The target is an EthD domain-containing protein from leotiomyceta, possibly a single domain of it.

Target sequence: MPQLLRMTLLMKRKEGMSVEEFRRYWAEVHAAKFLSVSLVKDHLVKYQRFYSLLELVSSASSRNFHTPSVFRMDEFDGGAEFWAESMEDLEAVFASQEYYEKVYLDEDNFLDREKSRTLIGWEDVSL

Starting minibinder: PKLEPFTFSFEDREGKRKTVTLQVPVDEKSITVRFEKDGRLYSLIAFRDGDKIHPVLLFLLSD

In silico complex, binder last:
Amino acid sequence: MPQLLRMTLLMKRKEGMSVEEFRRYWAEVHAAKFLSVSLVKDHLVKYQRFYSLLELVSSASSRNFHTPSVFRMDEFDGGAEFWAESMEDLEAVFASQEYYEKVYLDEDNFLDREKSRTLIGWEDVSL
Amino acid sequence: PKLEPFTFSFEDREGKRKTVTLQVPVDEKSITVRFEKDGRLYSLIAFRDGDKIHPVLLFLLSD
């Protein structure tokens, strides 16, 4: 199998939005806008979303939850993952006018971009 | 090709605020620019909407 690039966007929801509103908007509105970008099917191998467990997204519980002996828990509300064969394939989608107009602009409706993070790397599959 | 300066800020891997000024094409809407900062290679994807350039994604490509 060819080695794939994997990009992960870790997302914080917009201030004032409940977890339920965030998940509904993303699943029912935003994801469809992403999939409507014509270049997605030609350039991306796979697209997935995941959501953080409900008990982990409470602001009150995050203040009480630091244990130095374990990995620090993160407070993202979920993430999106994208697989492509090359950096050029990712750039073709994410630099496009269609992505900007349909997806980037829609992020203002449900995301806090300043608190969101991106990771990209080569995937290594053991199973 | 004509270039113009574009200044933007980002948070690096250690959580520190960094500012860079890049040379970007004046007549292109879709912008992909690679740059080095503090010994690291980045790729910026941005989009020109009217008079403003919006950073869309920033990748750390190498340390």

The structures and binding effects described here are computed estimates that would need confirming by experiment.

Binder Asp49, on the fourth strand, hydrogen-bonds to target Tyr100 and rests against it. Is D49V expected to enhance or reduce affinity? It is expected to reduce it sharply, so the starting design remains the baseline, the best so far. The variant has no reliably modelled binding position. Valine cannot form the side-chain hydrogen bond, which may be part of the reason.

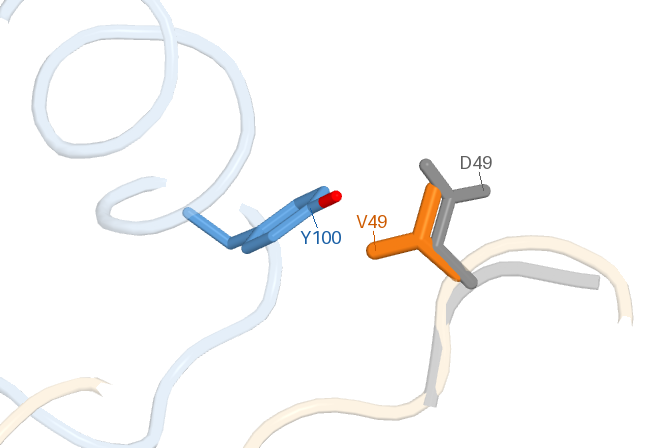
D49V beside target Tyr100, with the variant laid onto the earlier design's pose, the old side chain gray, the new one orange and target residues blue. Dashes in these pictures mark polar contacts in a single prediction; the text follows the consensus of the predictions, so the two can differ.

Can D49S, which puts a small polar residue in place of the same aspartate, out-bind the baseline? No, it is predicted to fall short. Serine still touches target Tyr100 but makes no hydrogen bond to it. Together with valine, this suggests that the site needs aspartate's reach and acceptor oxygens.

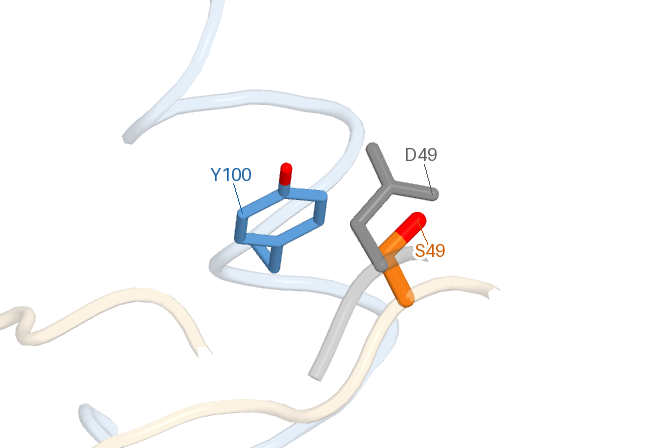
D49S beside target Tyr100.

Nearby on that strand, binder Phe47 lies against target Ser96, Gln97 and Tyr100. Does F47I make this a weaker binder? Yes, much weaker by prediction, and the model can no longer place it with confidence. A branched aliphatic side chain probably cannot cover the surface that the flat ring spans.

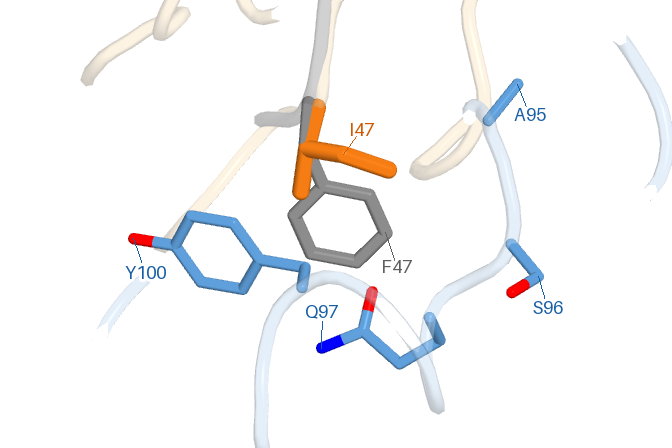
F47I with target Ala95, Ser96, Gln97 and Tyr100.

Binder Thr32, on the third strand, leans on target Glu91. Is T32I expected to raise or lower affinity? It is expected to raise it, and the edit joins the baseline. Isoleucine keeps the Glu91 contact and also reaches target Ala95. It retains threonine's strand-friendly branching, while its extra hydrocarbon likely covers more of the target helix.

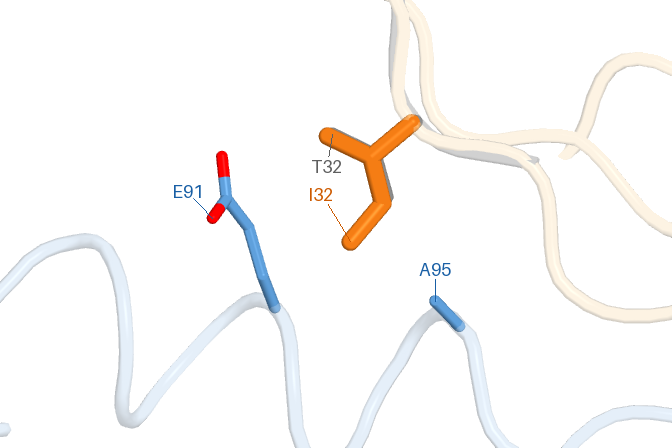
T32I with target Glu91 and Ala95.

On the same strand, binder Ser30 sits against target Ala95 and hydrogen-bonds to its backbone. Can the S30A variant out-bind the baseline? No, the prediction is roughly a tie, and serine stays. Alanine keeps the contact without the hydrogen bond, so the hydroxyl appears to add little.

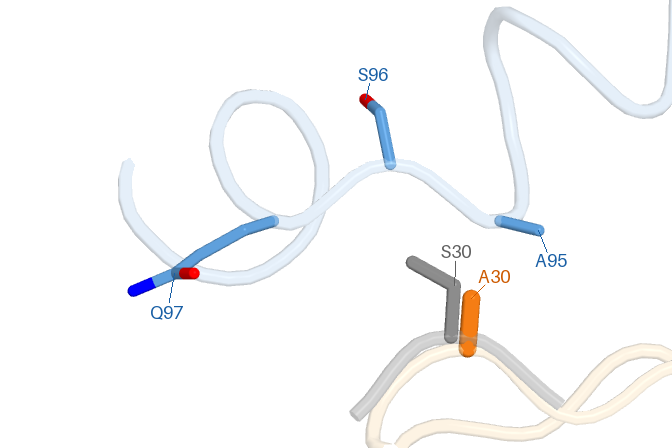
S30A with target Ala95, Ser96 and Gln97.

Binder Ser43, on the fourth strand, only grazes target Met87 and Glu91. Does S43Q weaken binding? No, it is predicted to strengthen it, and the baseline now carries both T32I and S43Q. Glutamine forms a hydrogen bond to Glu91, its longer side chain apparently bridging a gap that serine could not.

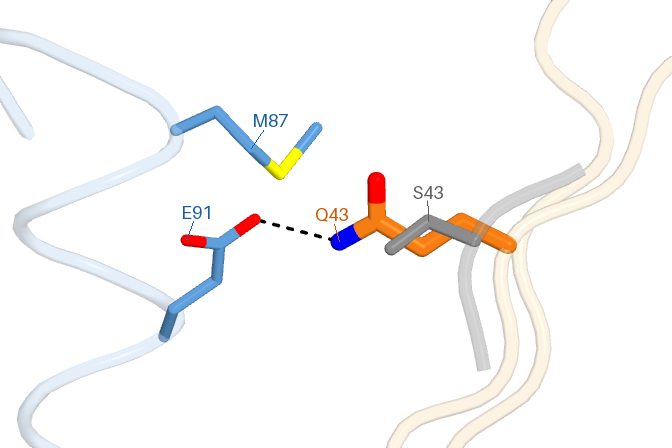
S43Q with target Met87 and Glu91.

On the fifth strand, binder Leu60 just brushes target Ile120. Is L60M expected to enhance or reduce affinity? It is expected to do neither, and leucine is retained. Methionine makes the same faint contact, so exchanging these similarly sized nonpolar residues seems to change little for the target.

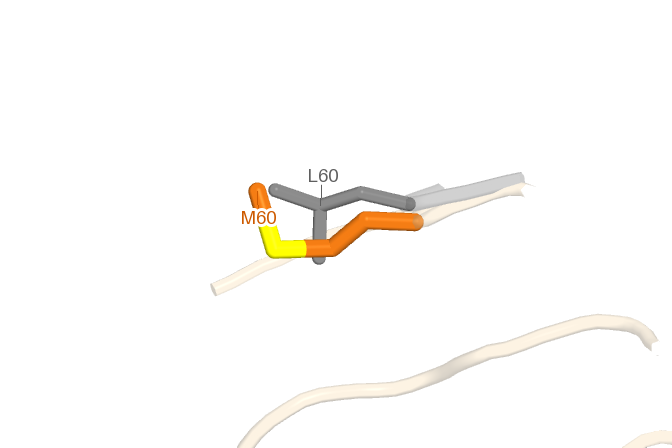
L60M, with no target residue close enough to be drawn.

Its neighbour, binder Leu61, lightly touches target Met87 and Ile120. Can L61Q bind more tightly than the baseline? No, it falls short in the model. Glutamine holds no lasting contact with the target. Even a marginal nonpolar contact may be useful beside these two greasy residues, and a polar amide is a poor substitute.

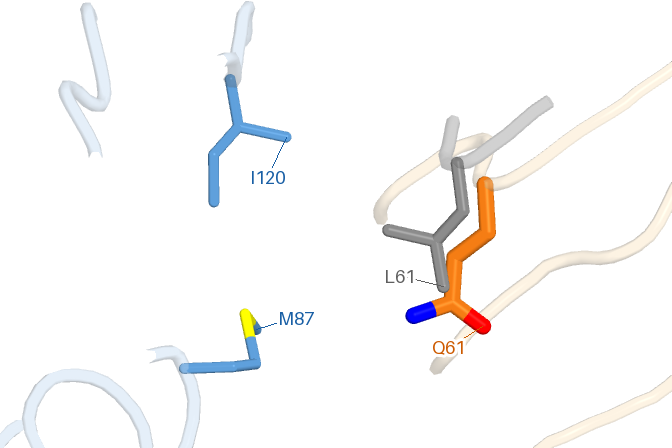
L61Q with target Met87 and Ile120.

Binder Ser30 still has its contact and backbone hydrogen bond with target Ala95. Does S30V make the design a weaker binder? Yes, it is predicted to be far weaker. Valine touches Ala95 without the hydrogen bond, while binder Ile45 loses target Glu91 and binder Phe47 loses target Ser96. Since alanine gave up the same bond harmlessly, the likely problem is bulk, with valine nudging the surfaces apart.

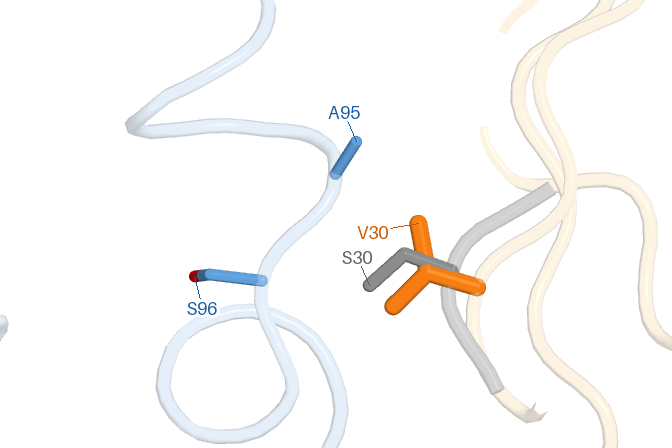
S30V with target Ala95 and Ser96.

Binder Pro55, on the fifth strand, makes a backbone hydrogen bond to target Tyr104. Is P55F expected to help or hurt affinity? It is expected to hurt it badly. Phenylalanine scarcely meets Tyr104, and the salt bridge between binder Arg17 and target Glu114 disappears too. Proline's ring restricts the backbone, so it may hold this strand in a shape that fits the target.

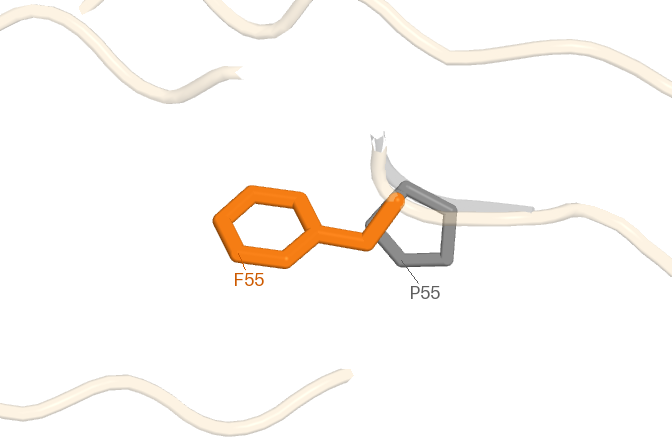
P55F, with no target residue close enough to be drawn.

Can F47L, replacing the binder ring that covers target Ser96, Gln97 and Tyr100, out-bind the baseline? No, it is computed to fall far short, with no dependable binding arrangement. Leucine fares as isoleucine did, which suggests that hydrophobicity alone is insufficient and that the ring's size or shape matters.

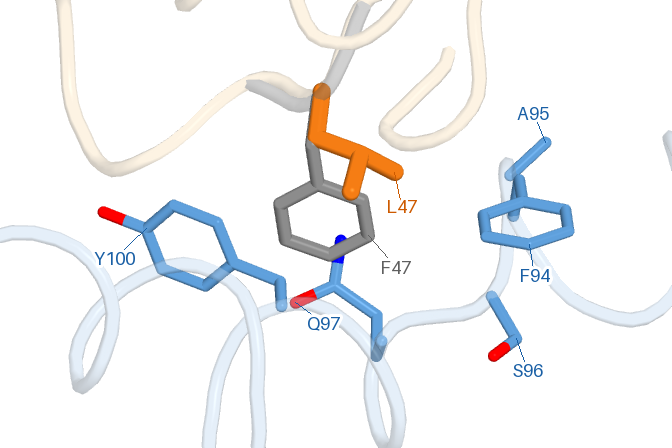
F47L with target Phe94, Ala95, Ser96, Gln97 and Tyr100.

Binder Lys29 lies in a loop and makes only glancing contact with target Gln97. Does K29L weaken binding? Yes, the predicted loss is large. Leucine grazes Gln97 just as lysine did, so the contacts leave this result unexplained.

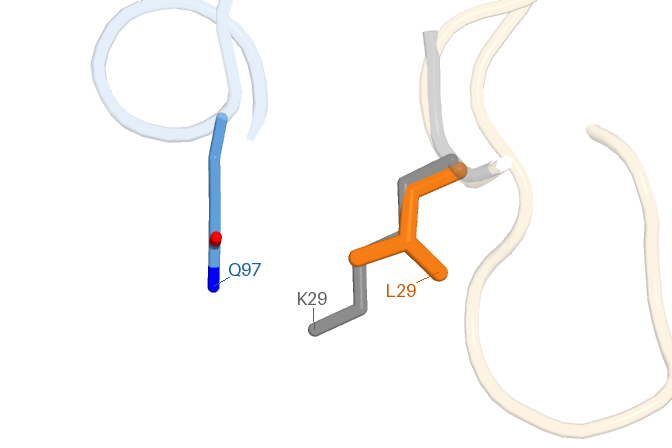
K29L beside target Gln97.

Binder Val56, on the fifth strand, nestles against target Tyr99 and Tyr104. Is V56A expected to be affinity-enhancing or affinity-reducing? It is expected to be reducing. Alanine keeps only Tyr104. Binder Lys29 and Ser30 gain hydrogen bonds to target Gln97, but binder Phe47 loses target Ser96 and Gln97, and binder Ile45 loses target Glu91. Valine probably supplies the bulk needed to meet both tyrosines and keep the binder seated.

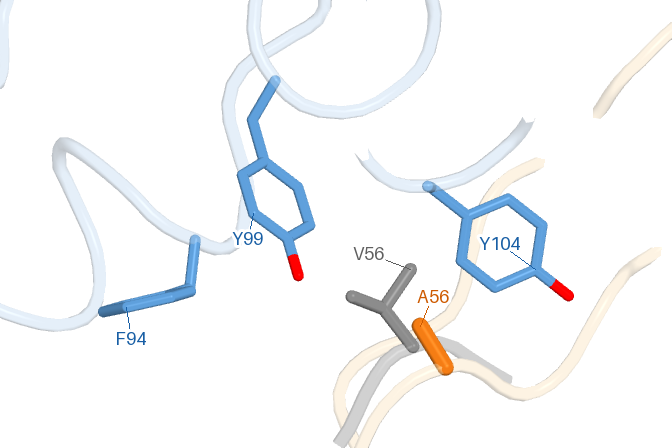
V56A with target Phe94, Tyr99 and Tyr104.

Further along that strand, binder Leu58 has only a faint contact with target Thr118. Can the L58H variant out-bind the baseline? Yes, it is predicted to, and it is carried forward with T32I and S43Q. Histidine touches Thr118 just as faintly, while binder Ile45 loses target Glu91 and binder Phe59 loses target Met7. The contacts do not account for the gain.

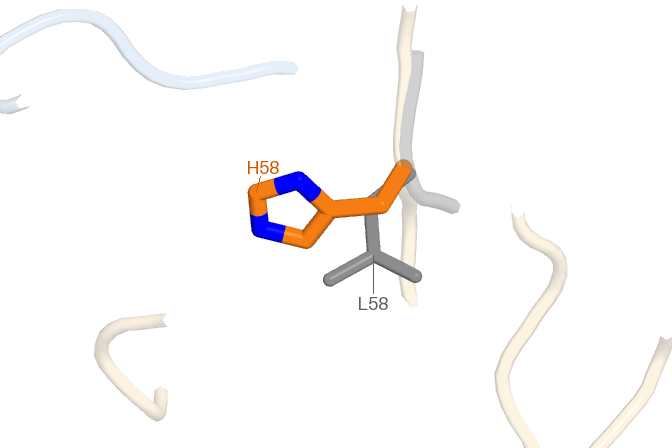
L58H, with no target residue close enough to be drawn.

Binder Gln43 hydrogen-bonds to target Glu91. Does Q43K make this a weaker binder? Yes, weaker according to the model. Lysine forms a salt bridge with Glu91, and binder Ile45 regains its contact there. A charge pair is not automatically an improvement: the cost of stripping water from lysine and fixing its flexible chain may outweigh the attraction.

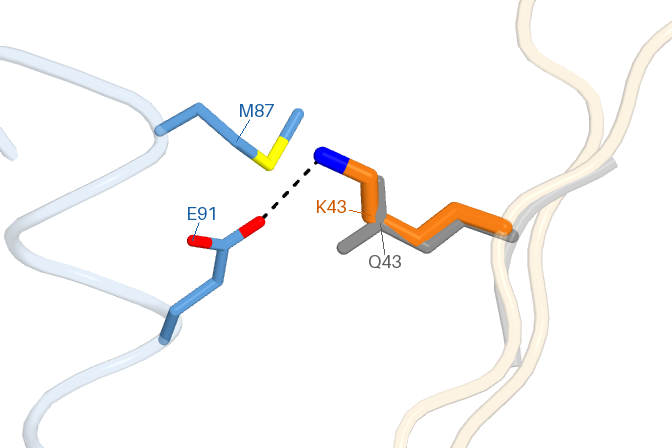
Q43K with target Met87 and Glu91.

In the current baseline, binder Pro55 only skims target Tyr104. Is P55Q expected to raise or lower affinity? It is expected to lower it steeply, and the variant's placement on the target is uncertain. An aromatic and a polar replacement have now both fared poorly, consistent with proline contributing backbone shape more than direct contact.

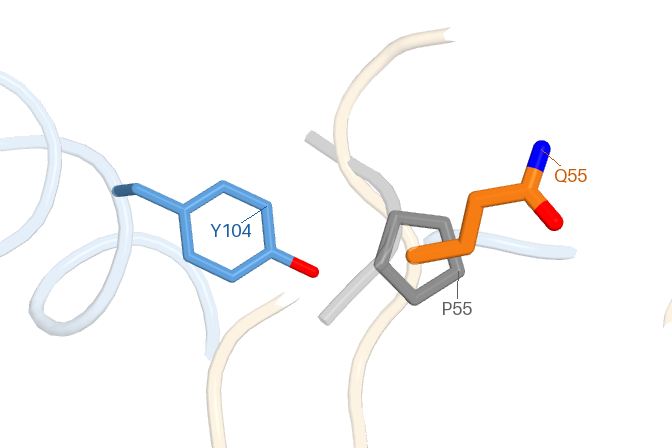
P55Q beside target Tyr104.

Binder Ile32 rests on target Glu91 and Ala95. Can I32R bind more tightly than the baseline? No, it is predicted to fall a long way short. Arginine keeps both contacts and adds a salt bridge to Glu91, and binder Ile45 touches Glu91 again, so the contacts alone do not explain the drop. Perhaps a long, charged side chain is costly to accommodate where compact isoleucine fits well.

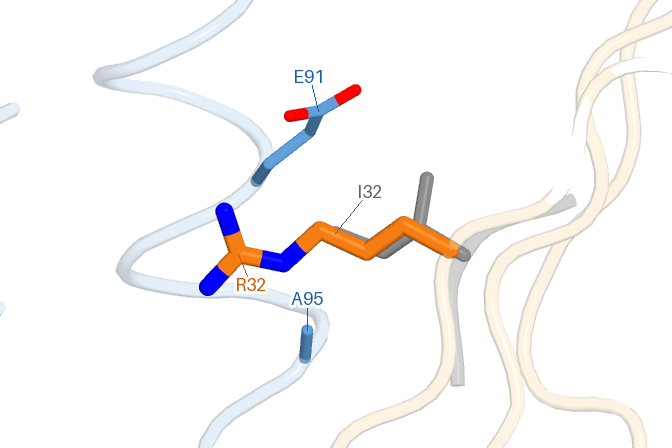
I32R with target Glu91 and Ala95.

Does Q43L, a nonpolar replacement for the binder glutamine bonded to target Glu91, weaken binding? Yes, in the prediction it does. Leucine loses that bond and settles against target Met87, which binder Phe59 no longer touches. Elsewhere, binder Arg34 forms a salt bridge with Glu91, binder Ile45 contacts Glu91, and binder His58 gains a backbone hydrogen bond to target Thr118, yet these do not compensate. Comparing serine, lysine and leucine with glutamine suggests that this position prefers a long, neutral hydrogen-bonding group.

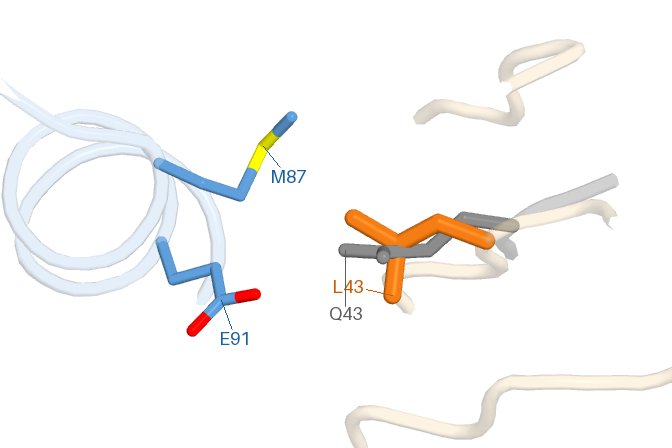
Q43L with target Met87 and Glu91.

Binder Asp49 still rests on target Tyr100 and hydrogen-bonds to it. With T32I, S43Q and L58H in place, is D49V expected to enhance or reduce affinity? It is again expected to reduce it sharply, leaving no trustworthy model of the bound state. The gains elsewhere apparently cannot replace what aspartate provides.

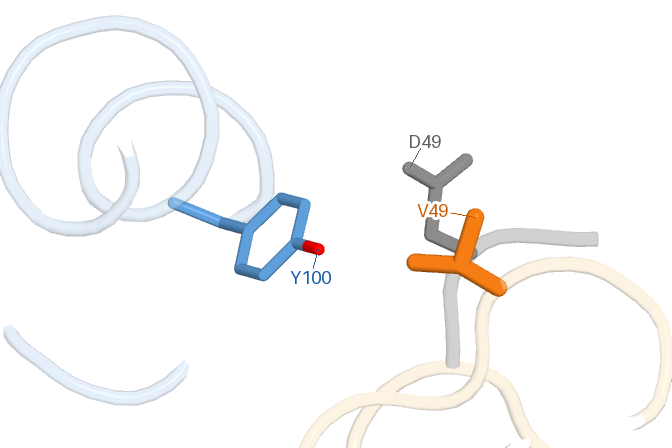
D49V in the later baseline, beside target Tyr100.

The best design overall carries T32I, S43Q and L58H. It is predicted to bind far better than the starting design, and its interface is modelled with confidence.

Final sequence: PKLEPFTFSFEDREGKRKTVTLQVPVDEKSIIVRFEKDGRLYQLIAFRDGDKIHPVLHFLLSD

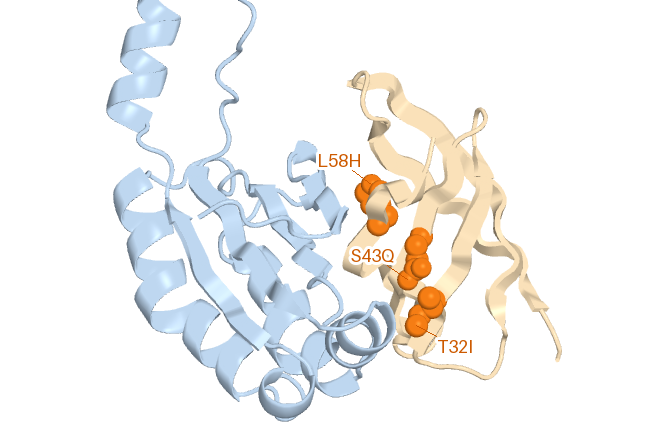
The whole final complex, with the target pale blue, the binder pale orange and the side chains that differ from the start shown as orange spheres.

The predictions favor a binder that lays its strands across the target's helical surface from Glu91 to Tyr104. Around target Tyr100, they favor an aromatic ring at binder position 47 and a hydrogen-bonding aspartate at 49. Valine at binder position 56 meets target Tyr99 and Tyr104, with proline beside it at 55. Facing target Glu91 and Ala95, the preferred binder residues are a small one at 30, nonpolar isoleucine at 32 and neutral, polar glutamine at 43. Lys29, His58 and Leu61 are also favored in the binder, though their direct contacts are slight.

Other modelled contacts were never tested by an edit. Binder Ile45, Leu57 and Phe59 together cover target Met7, Leu9, Met87, Phe94, Ala95, Thr118 and Ile120, and binder His54 meets target Tyr100 and Tyr104. Binder Glu11 and Arg17 form salt bridges with target Arg117 and Glu114, respectively.

The predictions argue against crowding binder position 30, shrinking 56, replacing the ring at 47 or the proline at 55, giving up the hydrogen bond at 49, or putting a positive charge at 32 or 43 simply because target Glu91 is within reach.